Researcher: The target is a HEAT repeat domain-containing protein from Bacillaceae, possibly a single domain of it: MIYIKVEVKFMNRDQALFILRKYSPMPDEEDLTEGMIDEFASAIEYFGDNPDPSYIEAIMMTFSLDDLYGVYDHAVDVLRNFTNEQVIPHLIEAIQNKHERRRYWGTEIAKFFPDEKLISSLSTCINDPNEEIRAYAIFALNCIGHKSVLPMLHERLAKEQDEEVFEELKNAISKLEKI

The starting design is a 66-residue minibinder: MDDRLLRLFERVLRAFLRRLGNGDSSFWARRRLRRLEKFLDYYLRRFNGDRDFSFDFRRDFLRRRP

Predicted starting complex, target first:
């Protein structure tokens, strides 16, 4: 009884990594318990306090739901402690993933790591069926600031029907044409 | 444990509030607000369910209970 508690006091590197792997993917929302969320949050907190780039892939693989009551936002904040070179290989995999939820988080995170190496993968999301993924990808491409994407942005603008994505396209094209 | 749950709440809240990205569109703001609302609703329910370590968001954060 007394000691069914708190992973934090006994949390070490191997236990934290085990927890990340356990939640790759996260259970569907209807199967999530408060205990599962707390366990996962404790692992993210551990890696925030003990940054190590060898954990980046494990963290990235946990992003499989639309939302996790703020814990995913905390995980993104932890990832922001790392360099583009450390994060980008794992972002490319997320952005190109066949699962929509992983593409969603990959494209949202990408804005924090602007780098030409992301252009090819982000470009595959300009025509994503999900308008949020299109908007995030276009925003991230604009943050990178490379003119090579202009033809694809113009092509998408001609057929874009979502008003917010249309606005993002116009902003990106305007900025990139001035470079 | 209330202390751990409160610490998690504060860390997640800080992650939401940490430096707004320059160039945020209304699109980003709405998505962040939606996630923040779900976060607050989740933790307020949990705080209200722990009567032994009573924490009421309205009392503890909005009224500054002595």
């Amino acid at each position: 009884m007394i000691y069914i508690k708190v992973e934090v006091k006994f949390m070490n590197r191997d236990q934290a990594l085990f927890i990340l792997r356990k939640y790759s993917p996260m259970p569907d929302e209807e199967d999530l318990t408060e205990g599962m969320i707390d366990e996962f949050a404790s692992a993210i907190e551990y890696f925030g306090d003990n940054p190590d780039p060898s954990y980046i892939e494990a963290i990235m693989m946990t992003f499989s739901l639309d939302d996790l009551y703020g814990v995913y936002d905390h995980a993104v904040d932890v990832l922001r402690n790392f360099t583009n070179e450390q994060v980008i290989p794992h972002l490319i995999e997320a952005i190109q993933n066949k699962h929509e939820r992983r593409r969603y988080w990959g494209t949202e995170i990408a804005k924090f790591f602007p780098d030409e190496k992301l252009i090819s993968s982000l470009s595959t999301c300009i025509n994503d069926p999900n308008e949020e993924i299109r908007a995030y990808a276009i925003f991230a491409l604009n943050c990178i600031g490379h003119k090579s994407v202009l033809p694809m942005l113009h092509e998408r603008l001609a057929k874009e029907q979502d008003e917010e994505v249309f606005e993002e396209l116009k902003n990106a094209i305007s900025k990139l044409e001035k470079i | 444990m209330d202390d751990r749950l409160l610490r998690l709440f504060e860390r997640v809240l800080r992650a939401f509030l940490r430096r707004l990205g320059n160039g945020d569109s209304s699109f980003w703001a709405r998505r962040r607000l939606r996630r923040l609302e779900k976060f607050l609703d989740y933790y307020l329910r949990r705080f209200n369910g722990d009567r032994d370590f009573s924490f009421d968001f309205r009392r503890d954060f909005l009224r500054r209970r002595p």

How does it sit?

Modeller: All structures and binding effects here are computed predictions, with no laboratory measurement behind them. The binder lays two arginine-rich helices across a largely acidic surface. On helix 1, R7, R11 and R18 pair with the target's E45, D49 and D77, while L8, V12, A15 and F16 rest near its A41, G70, D73 and D77. Helix 2 runs from F27 and W28, beside the target's Y136, to Y42 and R46, beside its E34.

Researcher: Call the best design so far the template. What does R31F, in helix 2, do to it?

Modeller: The mutant is predicted to bind much more weakly. Binder R31 forms a salt bridge with target E132, and with phenylalanine the binder cannot be placed reliably. An uncharged ring probably makes a poor partner for that carboxylate.

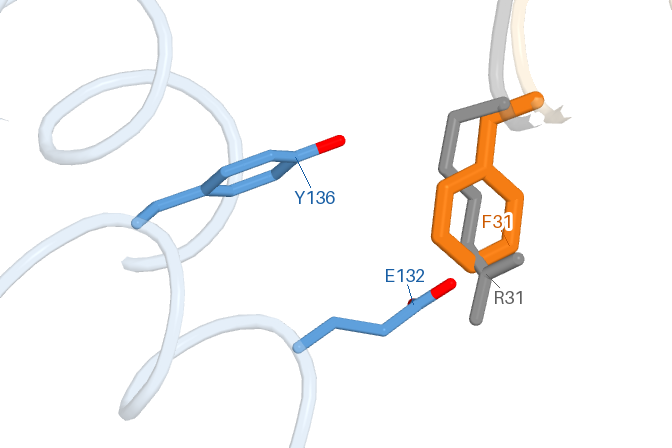
R31F overlaid on the template's pose near target E132 and Y136, with the old side chain gray, the new one orange and target residues blue. Each close-up shows one of several predicted models, with close polar atoms joined by dashes; some don't hold up in repeat predictions, and the text doesn't count them.

Researcher: And R11K, in helix 1?

Modeller: Predicted binding is weaker. Arginine bridges target E45 and D49 and leans on H74, whereas lysine keeps only E45. Binder R18 also stops resting against target D77. The charge is unchanged, so arginine's longer reach and broader tip seem to matter.

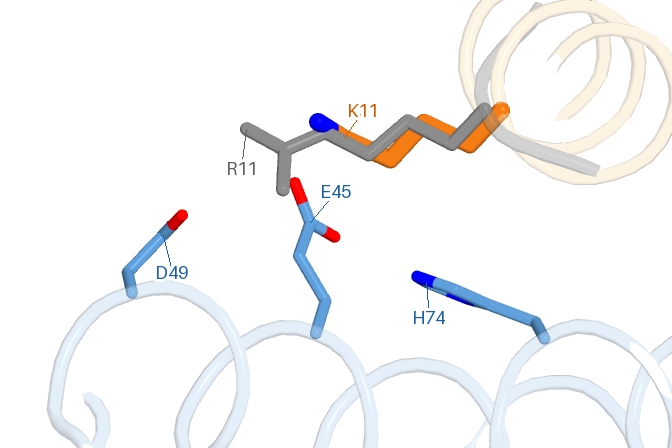
R11K with target E45, D49 and H74.

Researcher: What about Y42S, further along helix 2?

Modeller: That is predicted to bind far more weakly. The tyrosine lies against target E34, I37 and Y69, and the serine mutant has no dependable placement. Serine is presumably too small to cover this partly nonpolar patch.

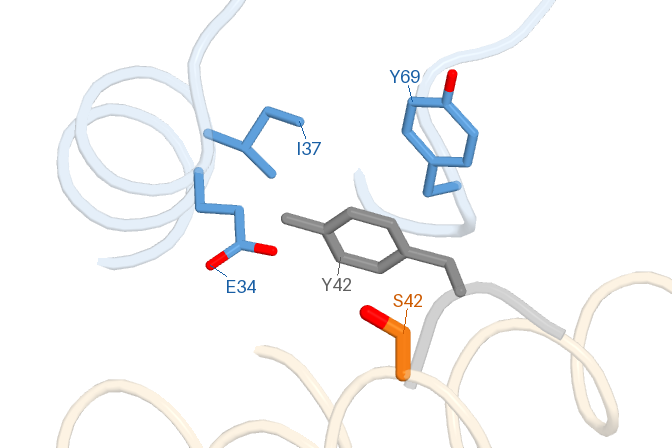
Y42S overlaid on the template's pose, with target E34, I37 and Y69.

Researcher: How does R7Q+Y42W fare?

Modeller: It is expected to bind much more weakly, and its position on the target is uncertain. Glutamine cannot form binder R7's salt bridge with target E45, and tryptophan may fit poorly in the tyrosine's place beside target I37 and Y69. Either or both could be responsible.

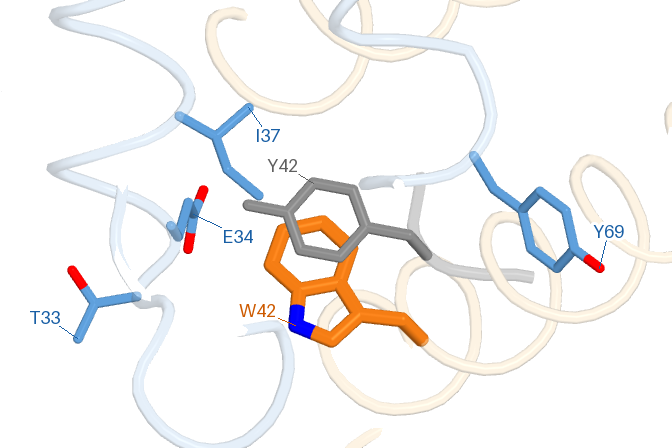
Y42W with target T33, E34, I37 and Y69.

Researcher: What happens with A15V, in helix 1?

Modeller: The mutant is predicted to bind more tightly and becomes the template. Alanine touches only target D77, while valine also reaches D73 and H74, probably filling spare room. Binder R19 gains a hydrogen bond to the backbone of target D73, although binder R18 and F27 give up some packing.

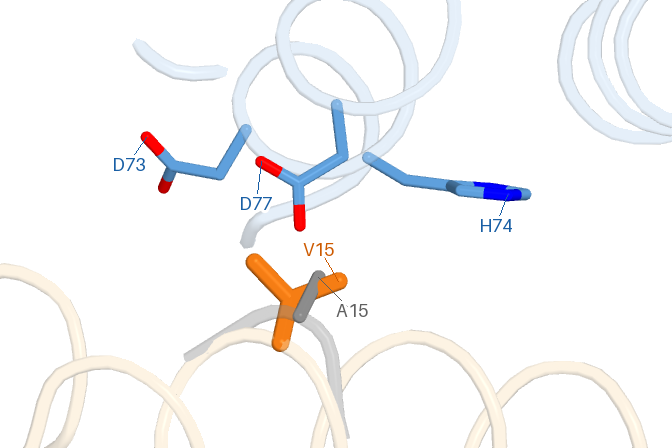
A15V with target D73, H74 and D77.

Researcher: And V15I at the same position?

Modeller: Predicted binding is about the same, so valine stays. Isoleucine meets the same target residues, D73, H74 and D77. Its extra carbon apparently fits but finds nothing more to cover.

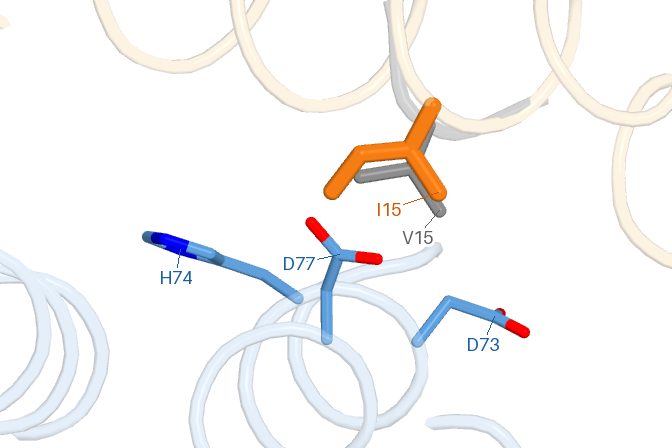
V15I with target D73, H74 and D77.

Researcher: What of R35F+R45Q, both in helix 2?

Modeller: Together they are predicted to make the design bind far more weakly, with no trustworthy arrangement of the complex. In the template, binder R35 pairs with target D73 and E108, hydrogen-bonds to Y104 and Y136, and touches D67. Phenylalanine cannot maintain that polar network. Binder R45 has no consistent target contact, so R35F is the likelier cause, though it is not isolated.

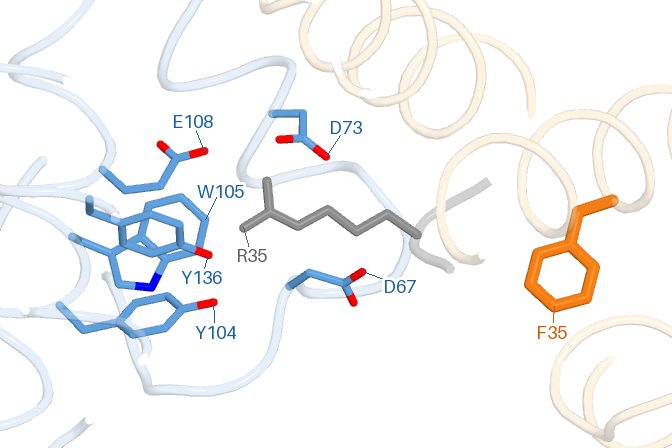
R35F overlaid on the template's pose, with target D67, D73, Y104, W105, E108 and Y136.

Researcher: How about R46K, also in helix 2?

Modeller: The prediction is much weaker binding. Arginine forms salt bridges with target E34 and D38, and the lysine mutant has no well-defined placement. Arginine's forked tip may span those acids in a way lysine cannot, though that hardly explains so large an effect.

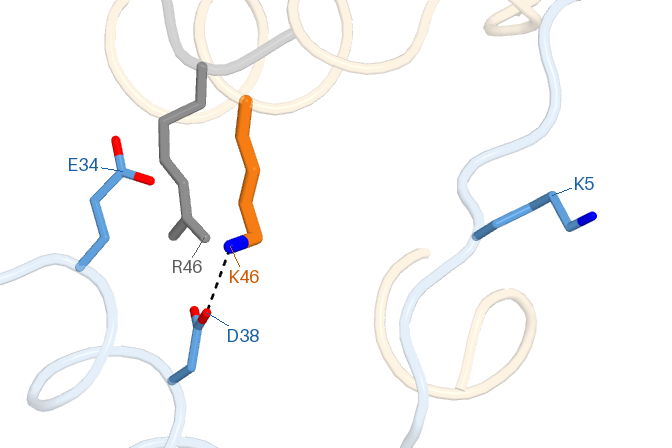
R46K with target K5, E34 and D38.

Researcher: What does V12Y do in helix 1?

Modeller: It is predicted to bind more weakly. Valine sits over target G70. Tyrosine adds V71 and H74, but binder V15 loses its contact with target H74 and D77. The large ring seems to gain its contacts at its neighbour's expense.

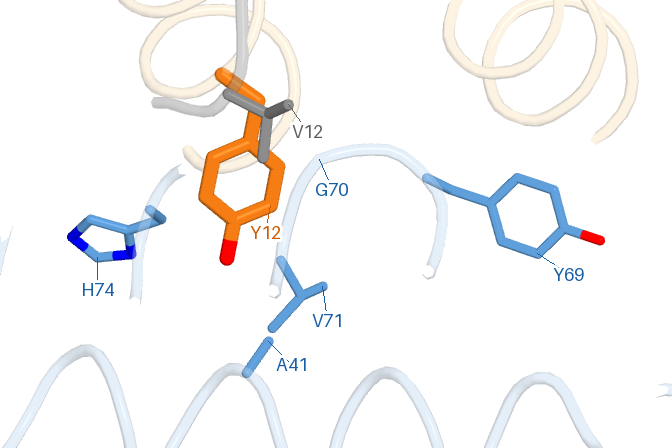
V12Y with target A41, Y69, G70, V71 and H74.

Researcher: And D24E, in the loop between those helices?

Modeller: Predicted binding is essentially unchanged, and the template keeps aspartate. That residue only grazes target F139, and glutamate brushes both F139 and K111. Neither acid appears to engage the target much.

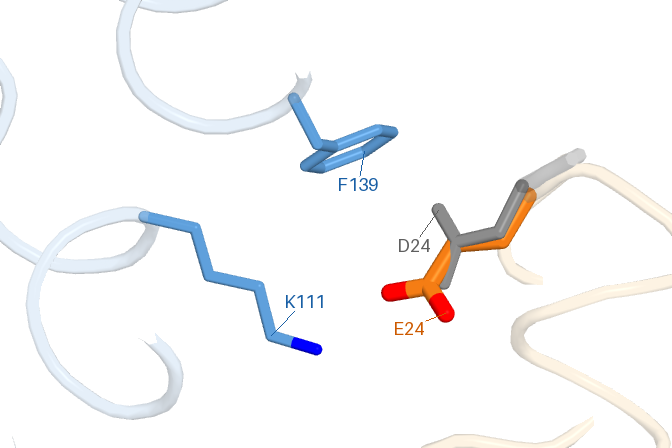
D24E with target K111 and F139.

Researcher: What about D2L+R30H, one in each helix?

Modeller: This mutant is expected to bind far more weakly, and where it would sit is unclear. Binder D2 only skims target Y3, while binder R30 forms a salt bridge with target E164. Histidine is shorter and mostly uncharged, so losing that bridge is a plausible cause, but D2L may contribute.

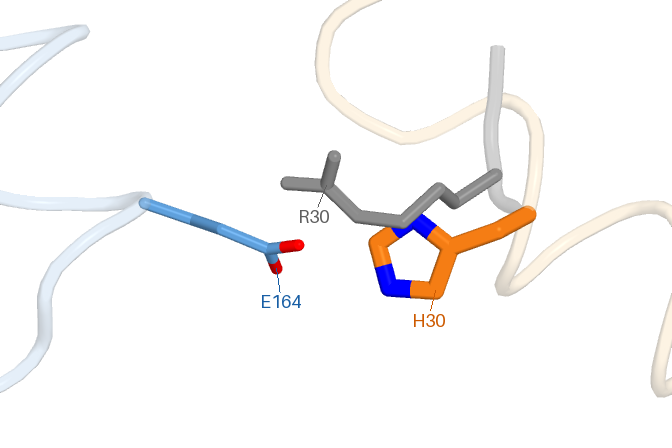
R30H with target E164.

Researcher: How does F27Y, early in helix 2, turn out?

Modeller: The design is predicted to bind more weakly. Phenylalanine nestles against target A135, Y136 and E164, and tyrosine loses Y136. Binder R31 gains hydrogen bonds to target Y104 and Y136 but drops a salt bridge it makes with E164 in this template. The added hydroxyl may unsettle the ring and its neighbours.

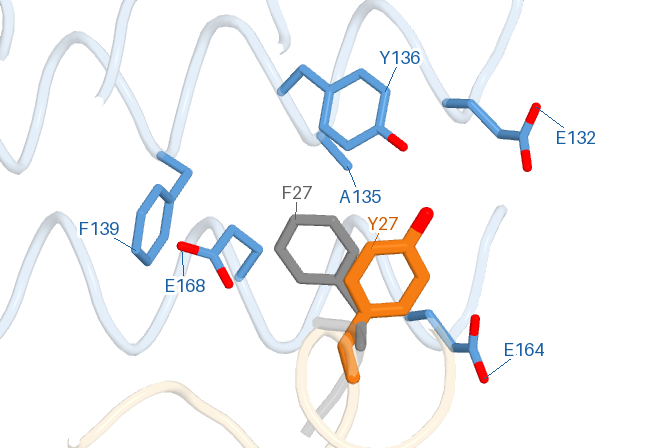
F27Y with target E132, A135, Y136, F139, E164 and E168.

Researcher: Back in helix 1, what about V15N?

Modeller: Much weaker binding is predicted. Asparagine hydrogen-bonds to the backbone of target D73 but gives up valine's packing against D73, H74 and D77. The salt bridge from binder R31 to target E164 also disappears. Taken with alanine and isoleucine, this suggests the spot favors nonpolar bulk despite the surrounding acids.

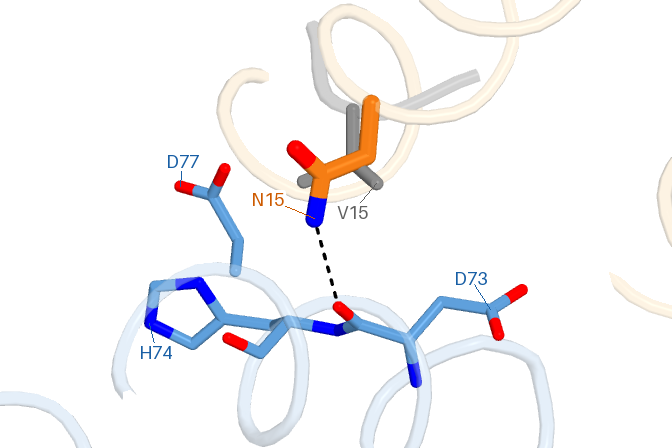
V15N with target D73, H74 and D77.

Researcher: And R46E, in helix 2?

Modeller: It is predicted to bind far more weakly, with no credible placement. Glutamate would face target E34 and D38, likely replacing arginine's salt bridges with repulsion. Since lysine also fares badly, the preference seems to be for arginine's shape as well as its charge.

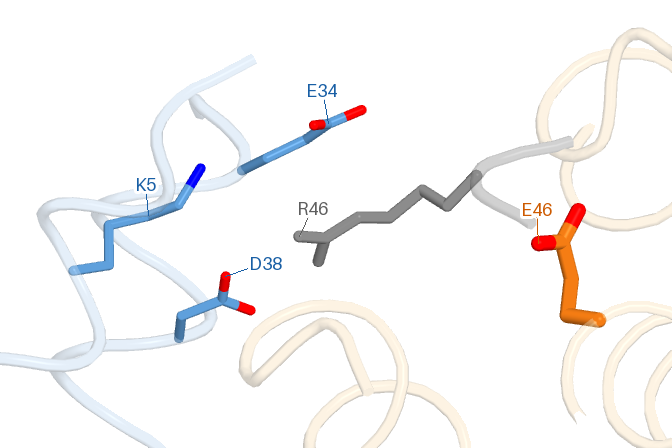
R46E overlaid on the template's pose, with target K5, E34 and D38.

Researcher: What does D24W do in the loop?

Modeller: The mutant is expected to bind much more weakly. Where aspartate just grazes target F139, tryptophan presses against F139 and K111, and binder L8, R19 and K38 gain contacts too. Those gains do not explain the result. As glutamate is tolerated, the loop may prefer an acidic or less bulky residue.

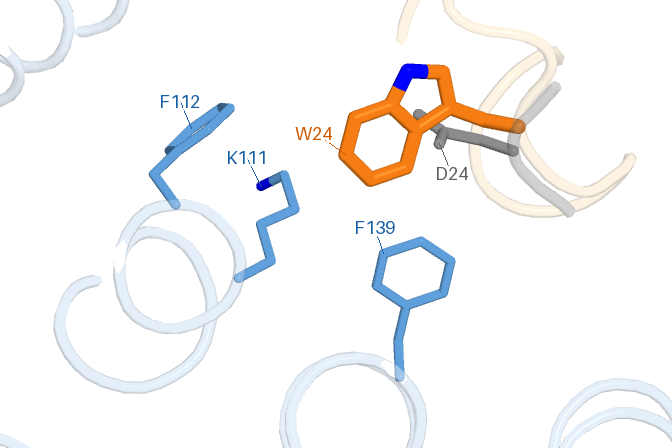
D24W with target K111, F112 and F139.

Researcher: How about W28V, in helix 2?

Modeller: It is predicted to bind much more tightly and becomes the template, alongside A15V. Tryptophan touches target E108, K111, Y136 and F139, and valine keeps all but E108. Meanwhile binder F27 regains target E132, and binder K38 reaches target D67. The smaller side chain may let the helix settle more comfortably.

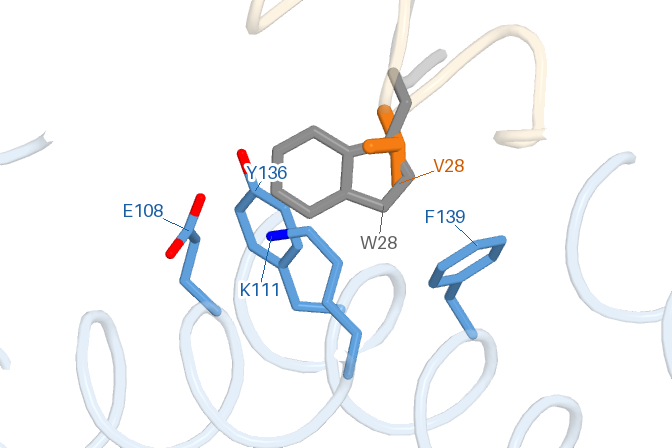
W28V with target E108, K111, Y136 and F139.

Researcher: What happens with F16H+F39E, one in each helix?

Modeller: The pair is predicted to bind far more weakly. Binder F16 covers target G70 and D73, whereas histidine scarcely reaches D73. Glutamate at 39 still meets target Y69, as phenylalanine does, but brings negative charge to an acidic surface. The binder shifts, with R7 losing its salt bridge to target E45 and L8 leaving target A41 and E45. Reduced nonpolar cover may be responsible, but the two changes cannot be separated.

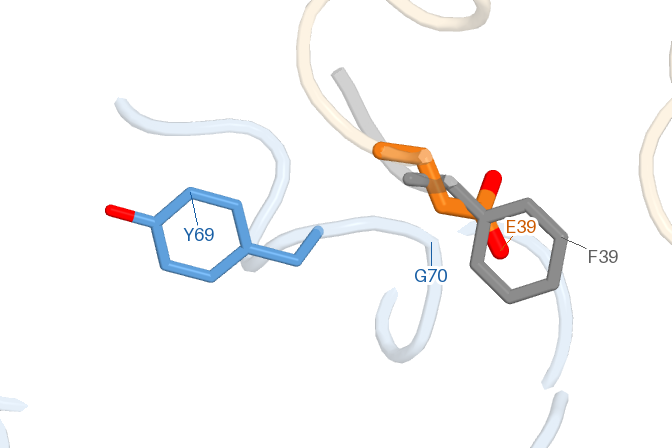
F39E with target Y69 and G70.

Researcher: And N22E+R32Y, in the loop and helix 2?

Modeller: This mutant is predicted to bind more tightly and becomes the template. Neither original residue holds a lasting target contact. Binder E22 now forms a salt bridge with target R80, and binder Y32 lightly touches target D73. Binder L8, R31 and R35 gain packing, though R19 loses a salt bridge to target D77 and R35 a hydrogen bond to target Y136. The new charge pair is a plausible reason, but neither change appears alone.

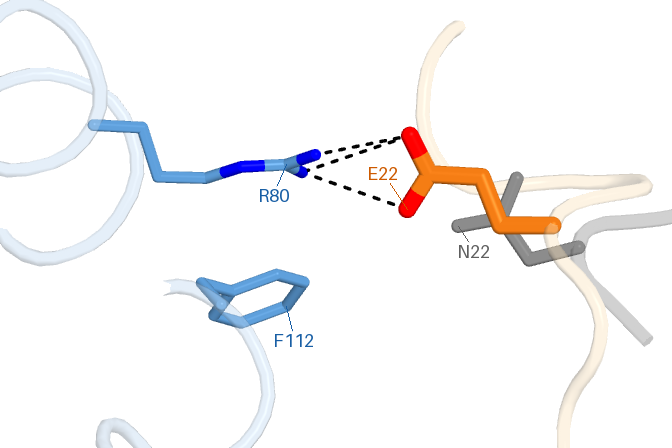
N22E with target R80 and F112.

Researcher: Which design is best overall?

Modeller: The one carrying A15V+N22E+W28V+R32Y, which has a confidently modelled interface and is predicted to bind much more tightly than the start: MDDRLLRLFERVLRVFLRRLGEGDSSFVARRYLRRLEKFLDYYLRRFNGDRDFSFDFRRDFLRRRP

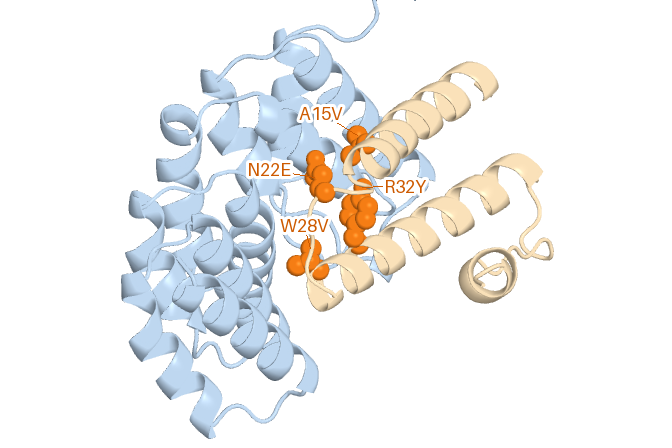
The whole final complex, with the target pale blue, the binder pale orange and side chains that differ from the start as orange spheres.

Researcher: So what does this target want from a binder?

Modeller: The predictions favor arginines facing its acids: binder R11 at target E45 and D49, R31 at E132 and E164, and R46 at E34 and D38. Lysine falls short at both 11 and 46. Binder R7, R30 and R35 also look worth keeping, though they change only in paired mutants. Near the target's basic R80, glutamate at binder 22 looks useful, with the same caveat.

Between the charges, the predictions favor nonpolar side chains of fitting size. In the binder, that means valine at 12 over target G70, valine or isoleucine at 15 beside target H74, and valine rather than tryptophan at 28 against target Y136 and F139. Aromatics suit binder 27, as phenylalanine, and 42, as tyrosine against target I37 and Y69, and probably 16 and 39 too.

They argue against large rings at binder 12, 24, 28 or 31, asparagine at 15, an added hydroxyl at 27, a tiny side chain at 42 and an acid at 46. On this surface, a side chain that touches more of the target does not necessarily give tighter predicted binding.